A tryptophan on a β-strand of the target, a DUF3846 domain-containing protein from Mammaliicoccus, gives this site a hydrophobic patch, with acidic loops nearby. The binder is a nanobody. All structures and binding outcomes here come from a model, and none has been measured.

Target sequence: MAYLFYDENTQDFKKIEREENESNLELFYKHLNSNTVQIVMFKDGITAWVDENSLLTGNYSHVHYITEDGYTSSVVGNIIFTGTKGEDTADLTNEQIEYIKNKLKIDTMSIEEYLDKNKSEYNDGI

Starting nanobody: QVQLVESGGGLVQAGGSLRLSCAASGFTYSISASAWFRRAPGKEREFVAYIFPALGIIEYTDSVKGRFTISRDHAKNTVSLQMNSLRPEDTAVYYCAKGFSVNKYNIQYWGQGTRVTVSA

In silico complex, binder last:
Amino acid sequence: MAYLFYDENTQDFKKIEREENESNLELFYKHLNSNTVQIVMFKDGITAWVDENSLLTGNYSHVHYITEDGYTSSVVGNIIFTGTKGEDTADLTNEQIEYIKNKLKIDTMSIEEYLDKNKSEYNDGI
Amino acid sequence: QVQLVESGGGLVQAGGSLRLSCAASGFTYSISASAWFRRAPGKEREFVAYIFPALGIIEYTDSVKGRFTISRDHAKNTVSLQMNSLRPEDTAVYYCAKGFSVNKYNIQYWGQGTRVTVSA
């Protein structure tokens, strides 16, 4: 079984899988260090799971800009990528793993670097 | 273009049943959450029921628990609300909703609503 975990601190992908009797939600909460998750959808049945409240709680150290075919999404923190089967989460295929690694352009910067670039907005206080 | 279209509303006597349906179109992805909200005359929209199949989540507001059942039909791309043992206080416009979060209040798409009237 293979989902991909993108570690915001190492900026590396790791394969992860559920433990015996572990739900997807338990796995996501554990690796995202969160109690609420949301999705960002990509082509070919690829779903990214992220902590919904990271911007409110400060539970992140990096910002990611993810570009797919010229369209850019931004997320913060750790990311879990999964596949799709019907309405369910599925293991990523080798083609999907290749797509995530080679077709999604993930441009990651630290929150300190991000704040420096946007200094006037953040000095006034989020 | 994403569209949500509700159907199945109407007038029913207290103690009766109705089945609401919501057809979704314009989606290219099947991972999502669906919900029903309702708005009684002069009141704010309130949560009724929520389902997120990929995560195994189903929730209900307390006042409908045991009487209402939310379900999904993947093949028809519909979400339904079976409403049993209806009460006059269930009178409202019922809205279908779609979101992409475990937060049932983080809703991206709304239907136009279907009216349910429960007579005493």

Numbering is sequential along each chain, without an antibody scheme. At the start, binder Ile31, Phe52 and Leu55 cover the tryptophan, Trp49. CDR3 pairs its backbone with the target strand at Val37 and Ile39, while framework Arg72 forms a salt bridge with target Glu87.

## Mutant 1: S30L

Ser30 in CDR1 hydrogen-bonds to the backbone of target Gly86 and touches Glu87. Swapping it for leucine lowers predicted affinity, so serine stays. Leu30 rests against target Thr84 instead, which apparently does not repay the lost contacts.

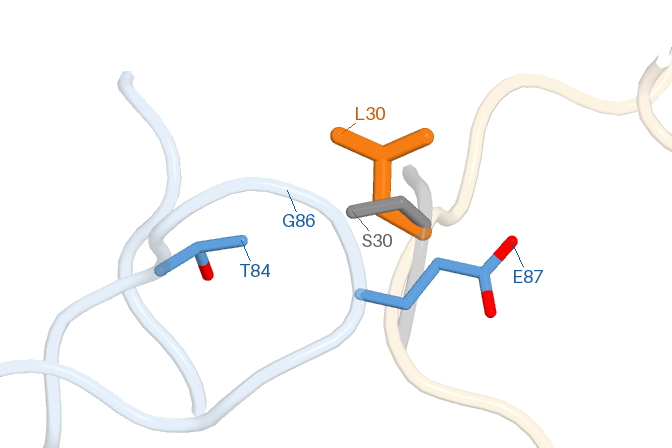
S30L, with the old side chain in gray, the new one in orange, and target Thr84, Gly86 and Glu87 in blue. Here and below, any dashes link polar atoms that lie close in one sampled model; the discussion ignores those that don't recur across predictions.

## Mutant 2: F100Y

Phe100 in CDR3 pairs its backbone with target Ile39 and lies against Ile39 and Met41. Tyrosine is predicted to be advantageous and is carried forward. The contacts are unchanged and do not explain the gain, though a hydroxyl may suit a partly exposed ring.

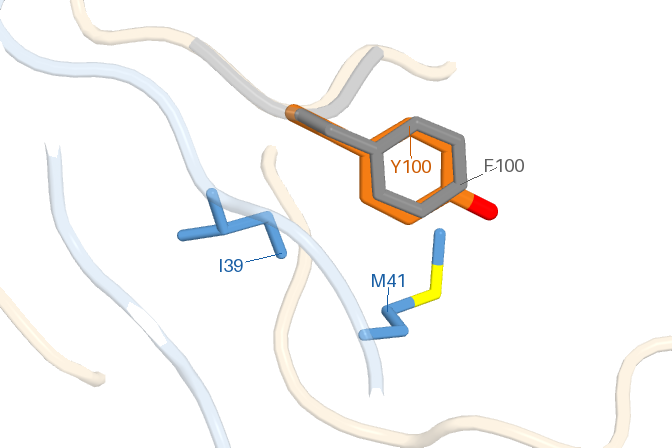
F100Y beside target Ile39 and Met41.

## Mutant 3: V102T/N106R

In CDR3, Val102 touches target Thr36 and Val37, pairing with the latter's backbone, and Asn106 hydrogen-bonds to target Glu52. The mutant is more likely to bind, by the model, and becomes the best design so far.

Thr102 keeps the pairing and adds a side-chain hydrogen bond to the Val37 backbone, while Arg106 forms a salt bridge with Glu52. Either could outweigh binder Ile31's lost contact with target Glu87.

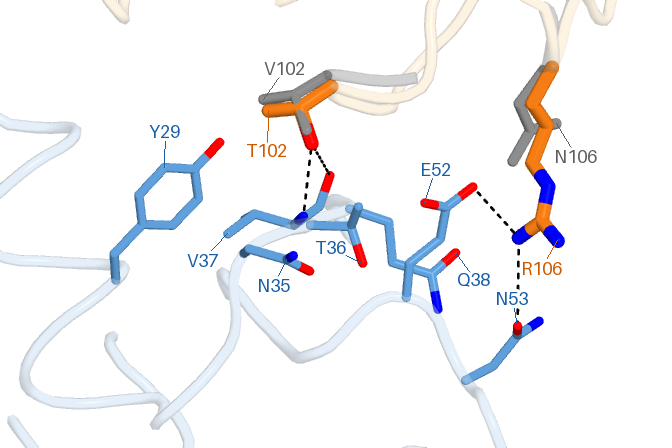
V102T/N106R with target Thr36, Val37, Gln38 and Glu52.

## Mutant 4: S30K/Y100L

Binder Ser30 bonds to the target's Gly86 backbone, and binder Tyr100 lies on target Ile39. Predicted affinity is lower than for the best design so far. Lys30 trades its hydrogen bond for contact with target Thr84, while Leu100 still holds Ile39. The missing bond or the missing ring could be responsible, and neither swap is kept.

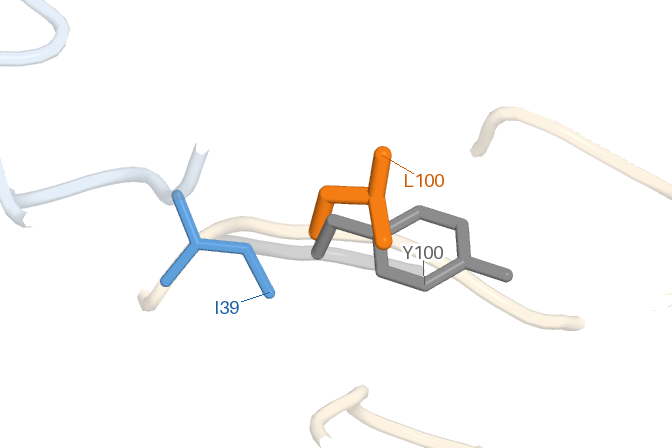
Y100L beside target Ile39.

## Mutant 5: Y100L/R106Q

These CDR3 swaps replace the ring on target Ile39 and the arginine paired with target Glu52. Together they are predicted to be damaging and are dropped. Leu100 and Gln106 reach the same partners, but neutral glutamine cannot form the salt bridge, a plausible part of the cost. Framework His74 also loses a hydrogen bond to target Glu87.

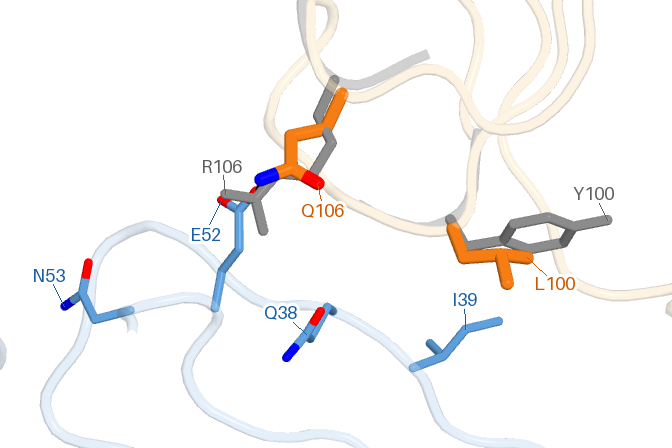
Y100L/R106Q with target Gln38, Ile39 and Glu52.

## Mutant 6: Y29L/A54W

The binder's Tyr29 touches target Met41. Ala54 in CDR2 touches target Trp49 and bonds through its backbone to target Asn24. By the model, this mutant is far less likely to bind, and it is discarded. It cannot be placed reliably on the target, so its contacts are unknown. Tryptophan may be too bulky here, but the lost tyrosine could also matter.

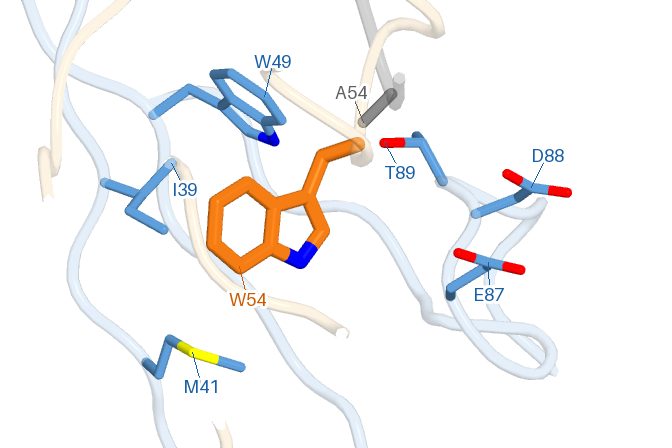
A54W with target Trp49, Glu87, Asp88 and Thr89.

## Mutant 7: P53R/Y100D

Pro53 in CDR2 rests on target Glu87, and binder Tyr100 on target Ile39. Predicted affinity is much lower, so both stay. Arg53 makes salt bridges with target Glu87 and Asp88, and Asp100 keeps its hold on Ile39, but binder Ile31 loses that residue. A charge beside hydrophobic Ile39, or the loss of proline's rigidity, may cost more than the salt bridges return.

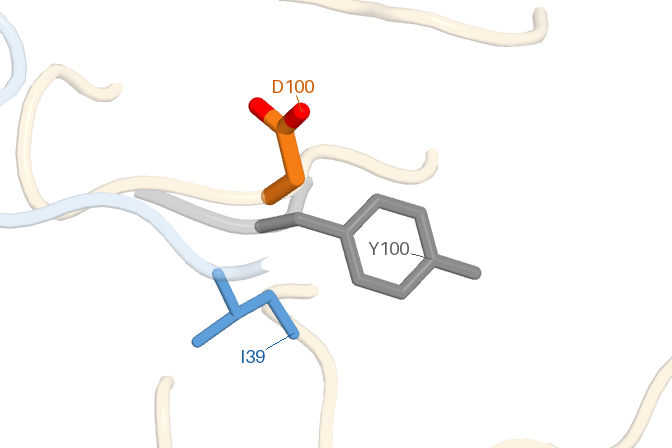
Y100D beside target Ile39.

## Mutant 8: S30F/G56D

Binder Ser30 bonds to the backbone of target Gly86, while Gly56 in CDR2 has no lasting contact. The pair is predicted to be advantageous, and both swaps join the best design so far.

Phe30 lies against target Glu87, which binder Ile31 now touches again. Asp56 finds no steady partner. The ring may cover this loop well enough to replace the hydrogen bond, although an indirect effect of Asp56 cannot be excluded.

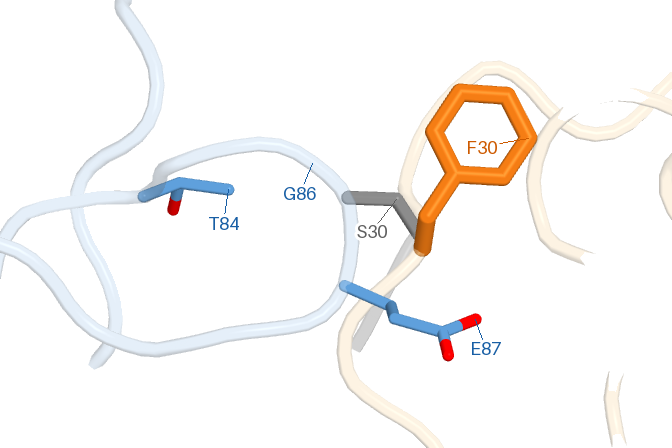
S30F with target Thr84, Gly86 and Glu87.

## Mutant 9: N103P

Asn103 in CDR3 touches target Glu52. Proline is predicted to be severely damaging and is rejected. It retains Glu52 and adds target Thr36, so the contacts do not explain the loss. Its constrained backbone may strain the segment that pairs with the target strand.

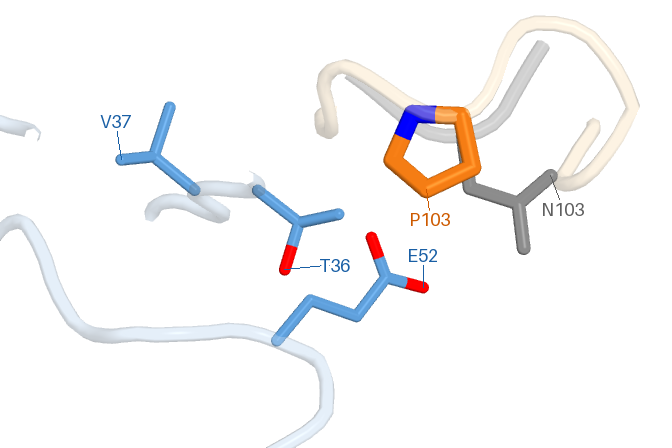
N103P with target Thr36, Val37 and Glu52.

## Mutant 10: F30L/T102I

Binder Phe30 contacts target Glu87, and binder Thr102 bonds to the target's Val37 through both backbone and side chain. The model makes this mutant much less likely to bind, and it is set aside. Leu30 touches target Gly86 and Glu87, and Ile102 touches target Leu25, Thr36 and Val37. The extra packing seems a poor substitute for the hydroxyl, the ring, or both.

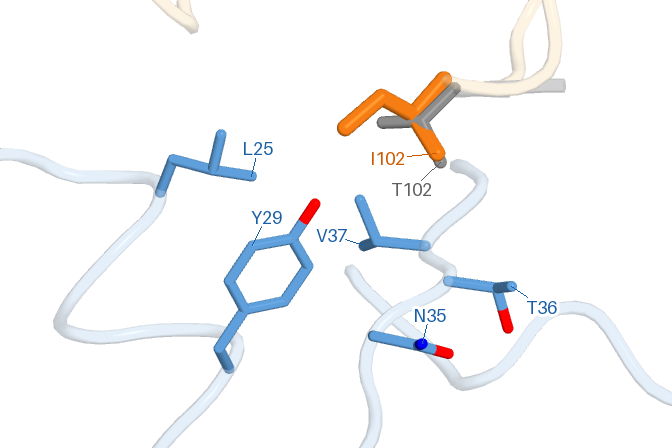
T102I with target Leu25, Thr36 and Val37.

## Mutant 11: A54G

The backbone of binder Ala54 bonds to target Asn24. With glycine, predicted affinity is far lower, so alanine remains. Gly54 bonds to target Thr89 instead, and binder Pro53 and Asn103 lose target Glu87 and Glu52, respectively. Added flexibility may unsettle CDR2.

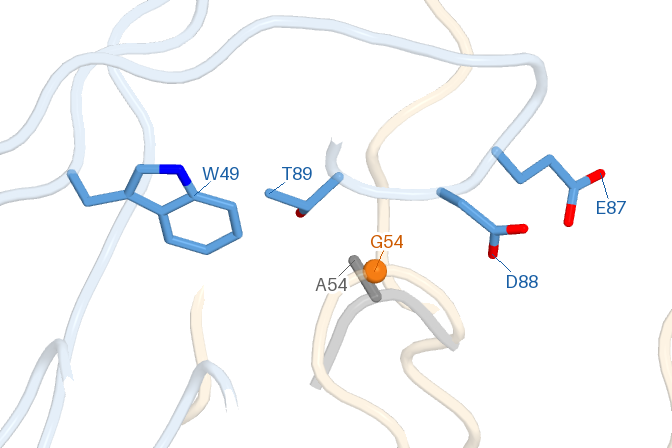
A54G with target Trp49, Glu87, Asp88 and Thr89.

## Mutant 12: Y100L

In the best design so far, Tyr100 spans target Ile39 and Met41. Leucine alone is predicted to be strongly damaging and is not adopted. It keeps Ile39 but misses Met41, while binder Tyr29 loses target Thr47 and binder Phe30 loses target Glu87. The ring probably helps seat CDR1 as well as covering the strand.

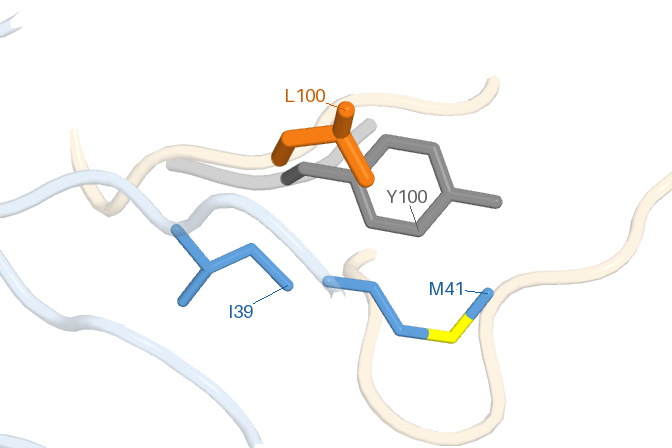
Y100L beside target Ile39 and Met41.

## Mutant 13: A54G/R106Y

Binder Ala54 bonds to target Asn24. Binder Arg106 supplements its salt bridge with hydrogen bonds to target Gln38 and the Glu52 backbone. Predicted affinity is much lower, and neither swap is kept. Gly54 bonds to both Asn24 and target Thr89, while Tyr106 merely touches Glu52. Losing arginine's polar bonds may hurt, but A54G alone already gives a large predicted loss.

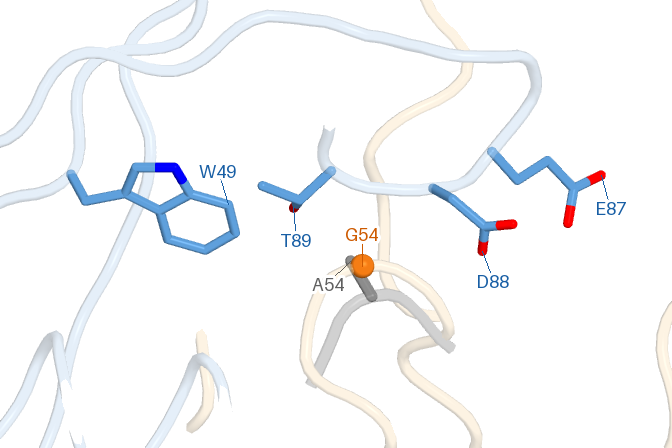
A54G near target Trp49, Glu87, Asp88 and Thr89.

## Mutant 14: I31P/Y100F

Ile31 in CDR1 nestles among target Ile39, Trp49, Thr84, Glu87, Asp88 and Thr89, and binder Tyr100 covers target Ile39 and Met41. The mutant is far less likely to bind, by the model, and is dropped. Pro31 reaches only target Thr47, Trp49 and Thr84, and binder Tyr29 loses contacts, whereas Phe100 keeps those of tyrosine. Proline probably distorts CDR1, though undoing F100Y may contribute.

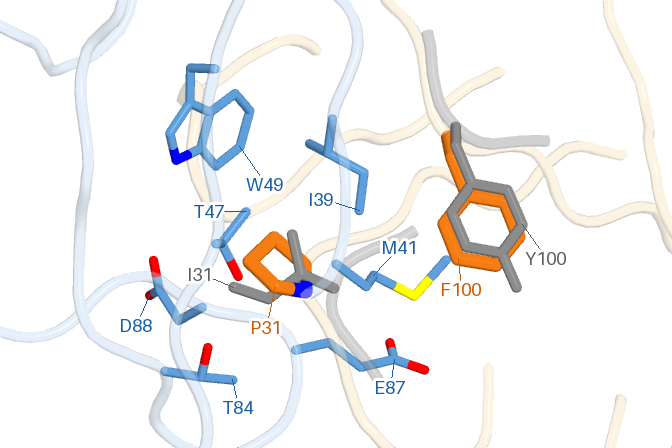
I31P/Y100F with target Ile39, Met41, Trp49 and Thr84.

## Mutant 15: Y100F/T102V

Binder Tyr100 and Thr102, paired with target Ile39 and Val37, revert to their starting residues. Removing both hydroxyls is predicted to be highly damaging, so they stay. Backbone pairing survives, but the side-chain bond to Val37 disappears, and binder Tyr29 leaves target Ile39 and Thr47. These small polar groups may help position the loops.

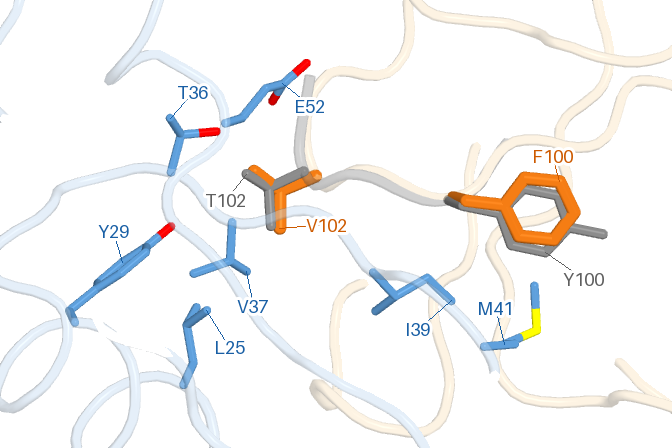
Y100F/T102V with target Thr36, Val37, Ile39 and Met41.

## Mutant 16: I31A

Binder Ile31 fills the space between target Ile39, Trp49 and the Glu87 loop. Alanine gives far lower predicted affinity and is rejected. It only grazes target Ile39 and Met41, and binder Tyr29 and Phe30 also lose contacts. A methyl group appears too small to anchor CDR1.

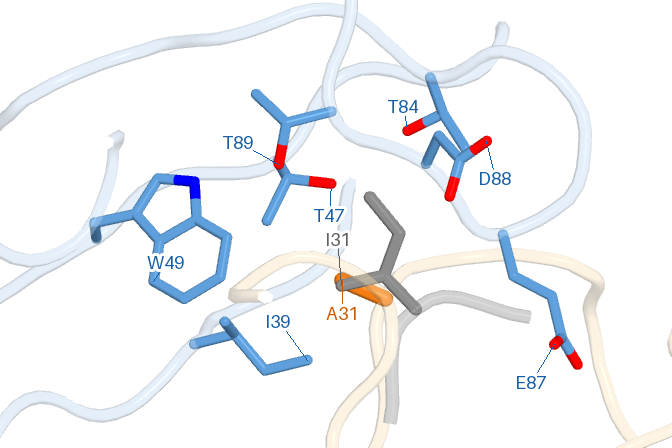
I31A with target Ile39, Trp49, Thr84 and Glu87.

## Mutant 17: A54S

Binder Ala54, whose backbone bonds to target Asn24, gains a hydroxyl. The swap is predicted to be tolerated, with no clear change, and alanine is retained. Ser54 lightly brushes target Asn24, Trp49 and Glu87 through Thr89. It probably fits because it is small without being as flexible as glycine.

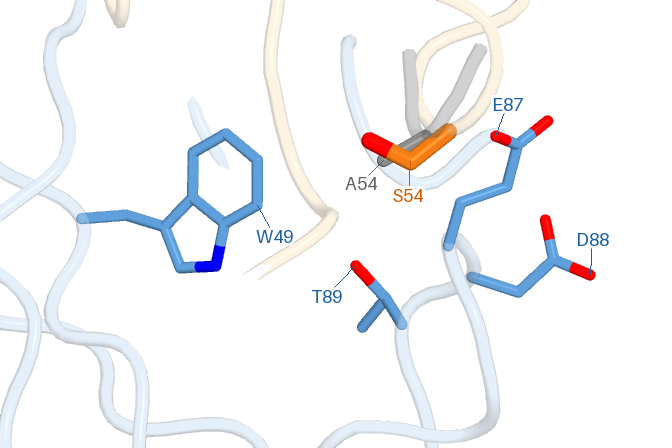
A54S with target Trp49, Glu87, Asp88 and Thr89.

## What the target wants

The best design overall is mutant 8, carrying S30F/G56D/F100Y/V102T/N106R. Its predicted affinity is much higher than that of the starting nanobody, and its interface is modelled with confidence.

Final nanobody: QVQLVESGGGLVQAGGSLRLSCAASGFTYFISASAWFRRAPGKEREFVAYIFPALDIIEYTDSVKGRFTISRDHAKNTVSLQMNSLRPEDTAVYYCAKGYSTNKYRIQYWGQGTRVTVSA

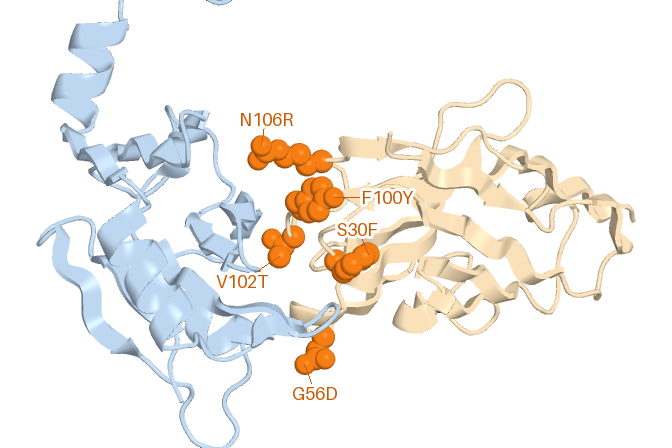
The final complex, with the target pale blue, the binder pale orange, and side chains that differ from the start as orange spheres.

The predictions favor a hydrophobic core on target Trp49, anchored by binder Ile31 alongside Phe52 and Leu55, which are untested. Along the target strand, they favor CDR3 backbone pairing, with tyrosine at binder position 100 and a small hydrogen-bond donor, threonine, at 102. Near the acidic loops, they favor binder Arg106 facing target Glu52 and an aromatic ring at binder position 30 against target Glu87. The gains at 30, 102 and 106 come from paired swaps, so individual credit is uncertain.

Binder position 54 does best with alanine or serine. The predictions argue against glycine there, shrinking Ile31, removing the ring at 100, or placing proline at 103. Added contacts or salt bridges do not by themselves raise predicted affinity.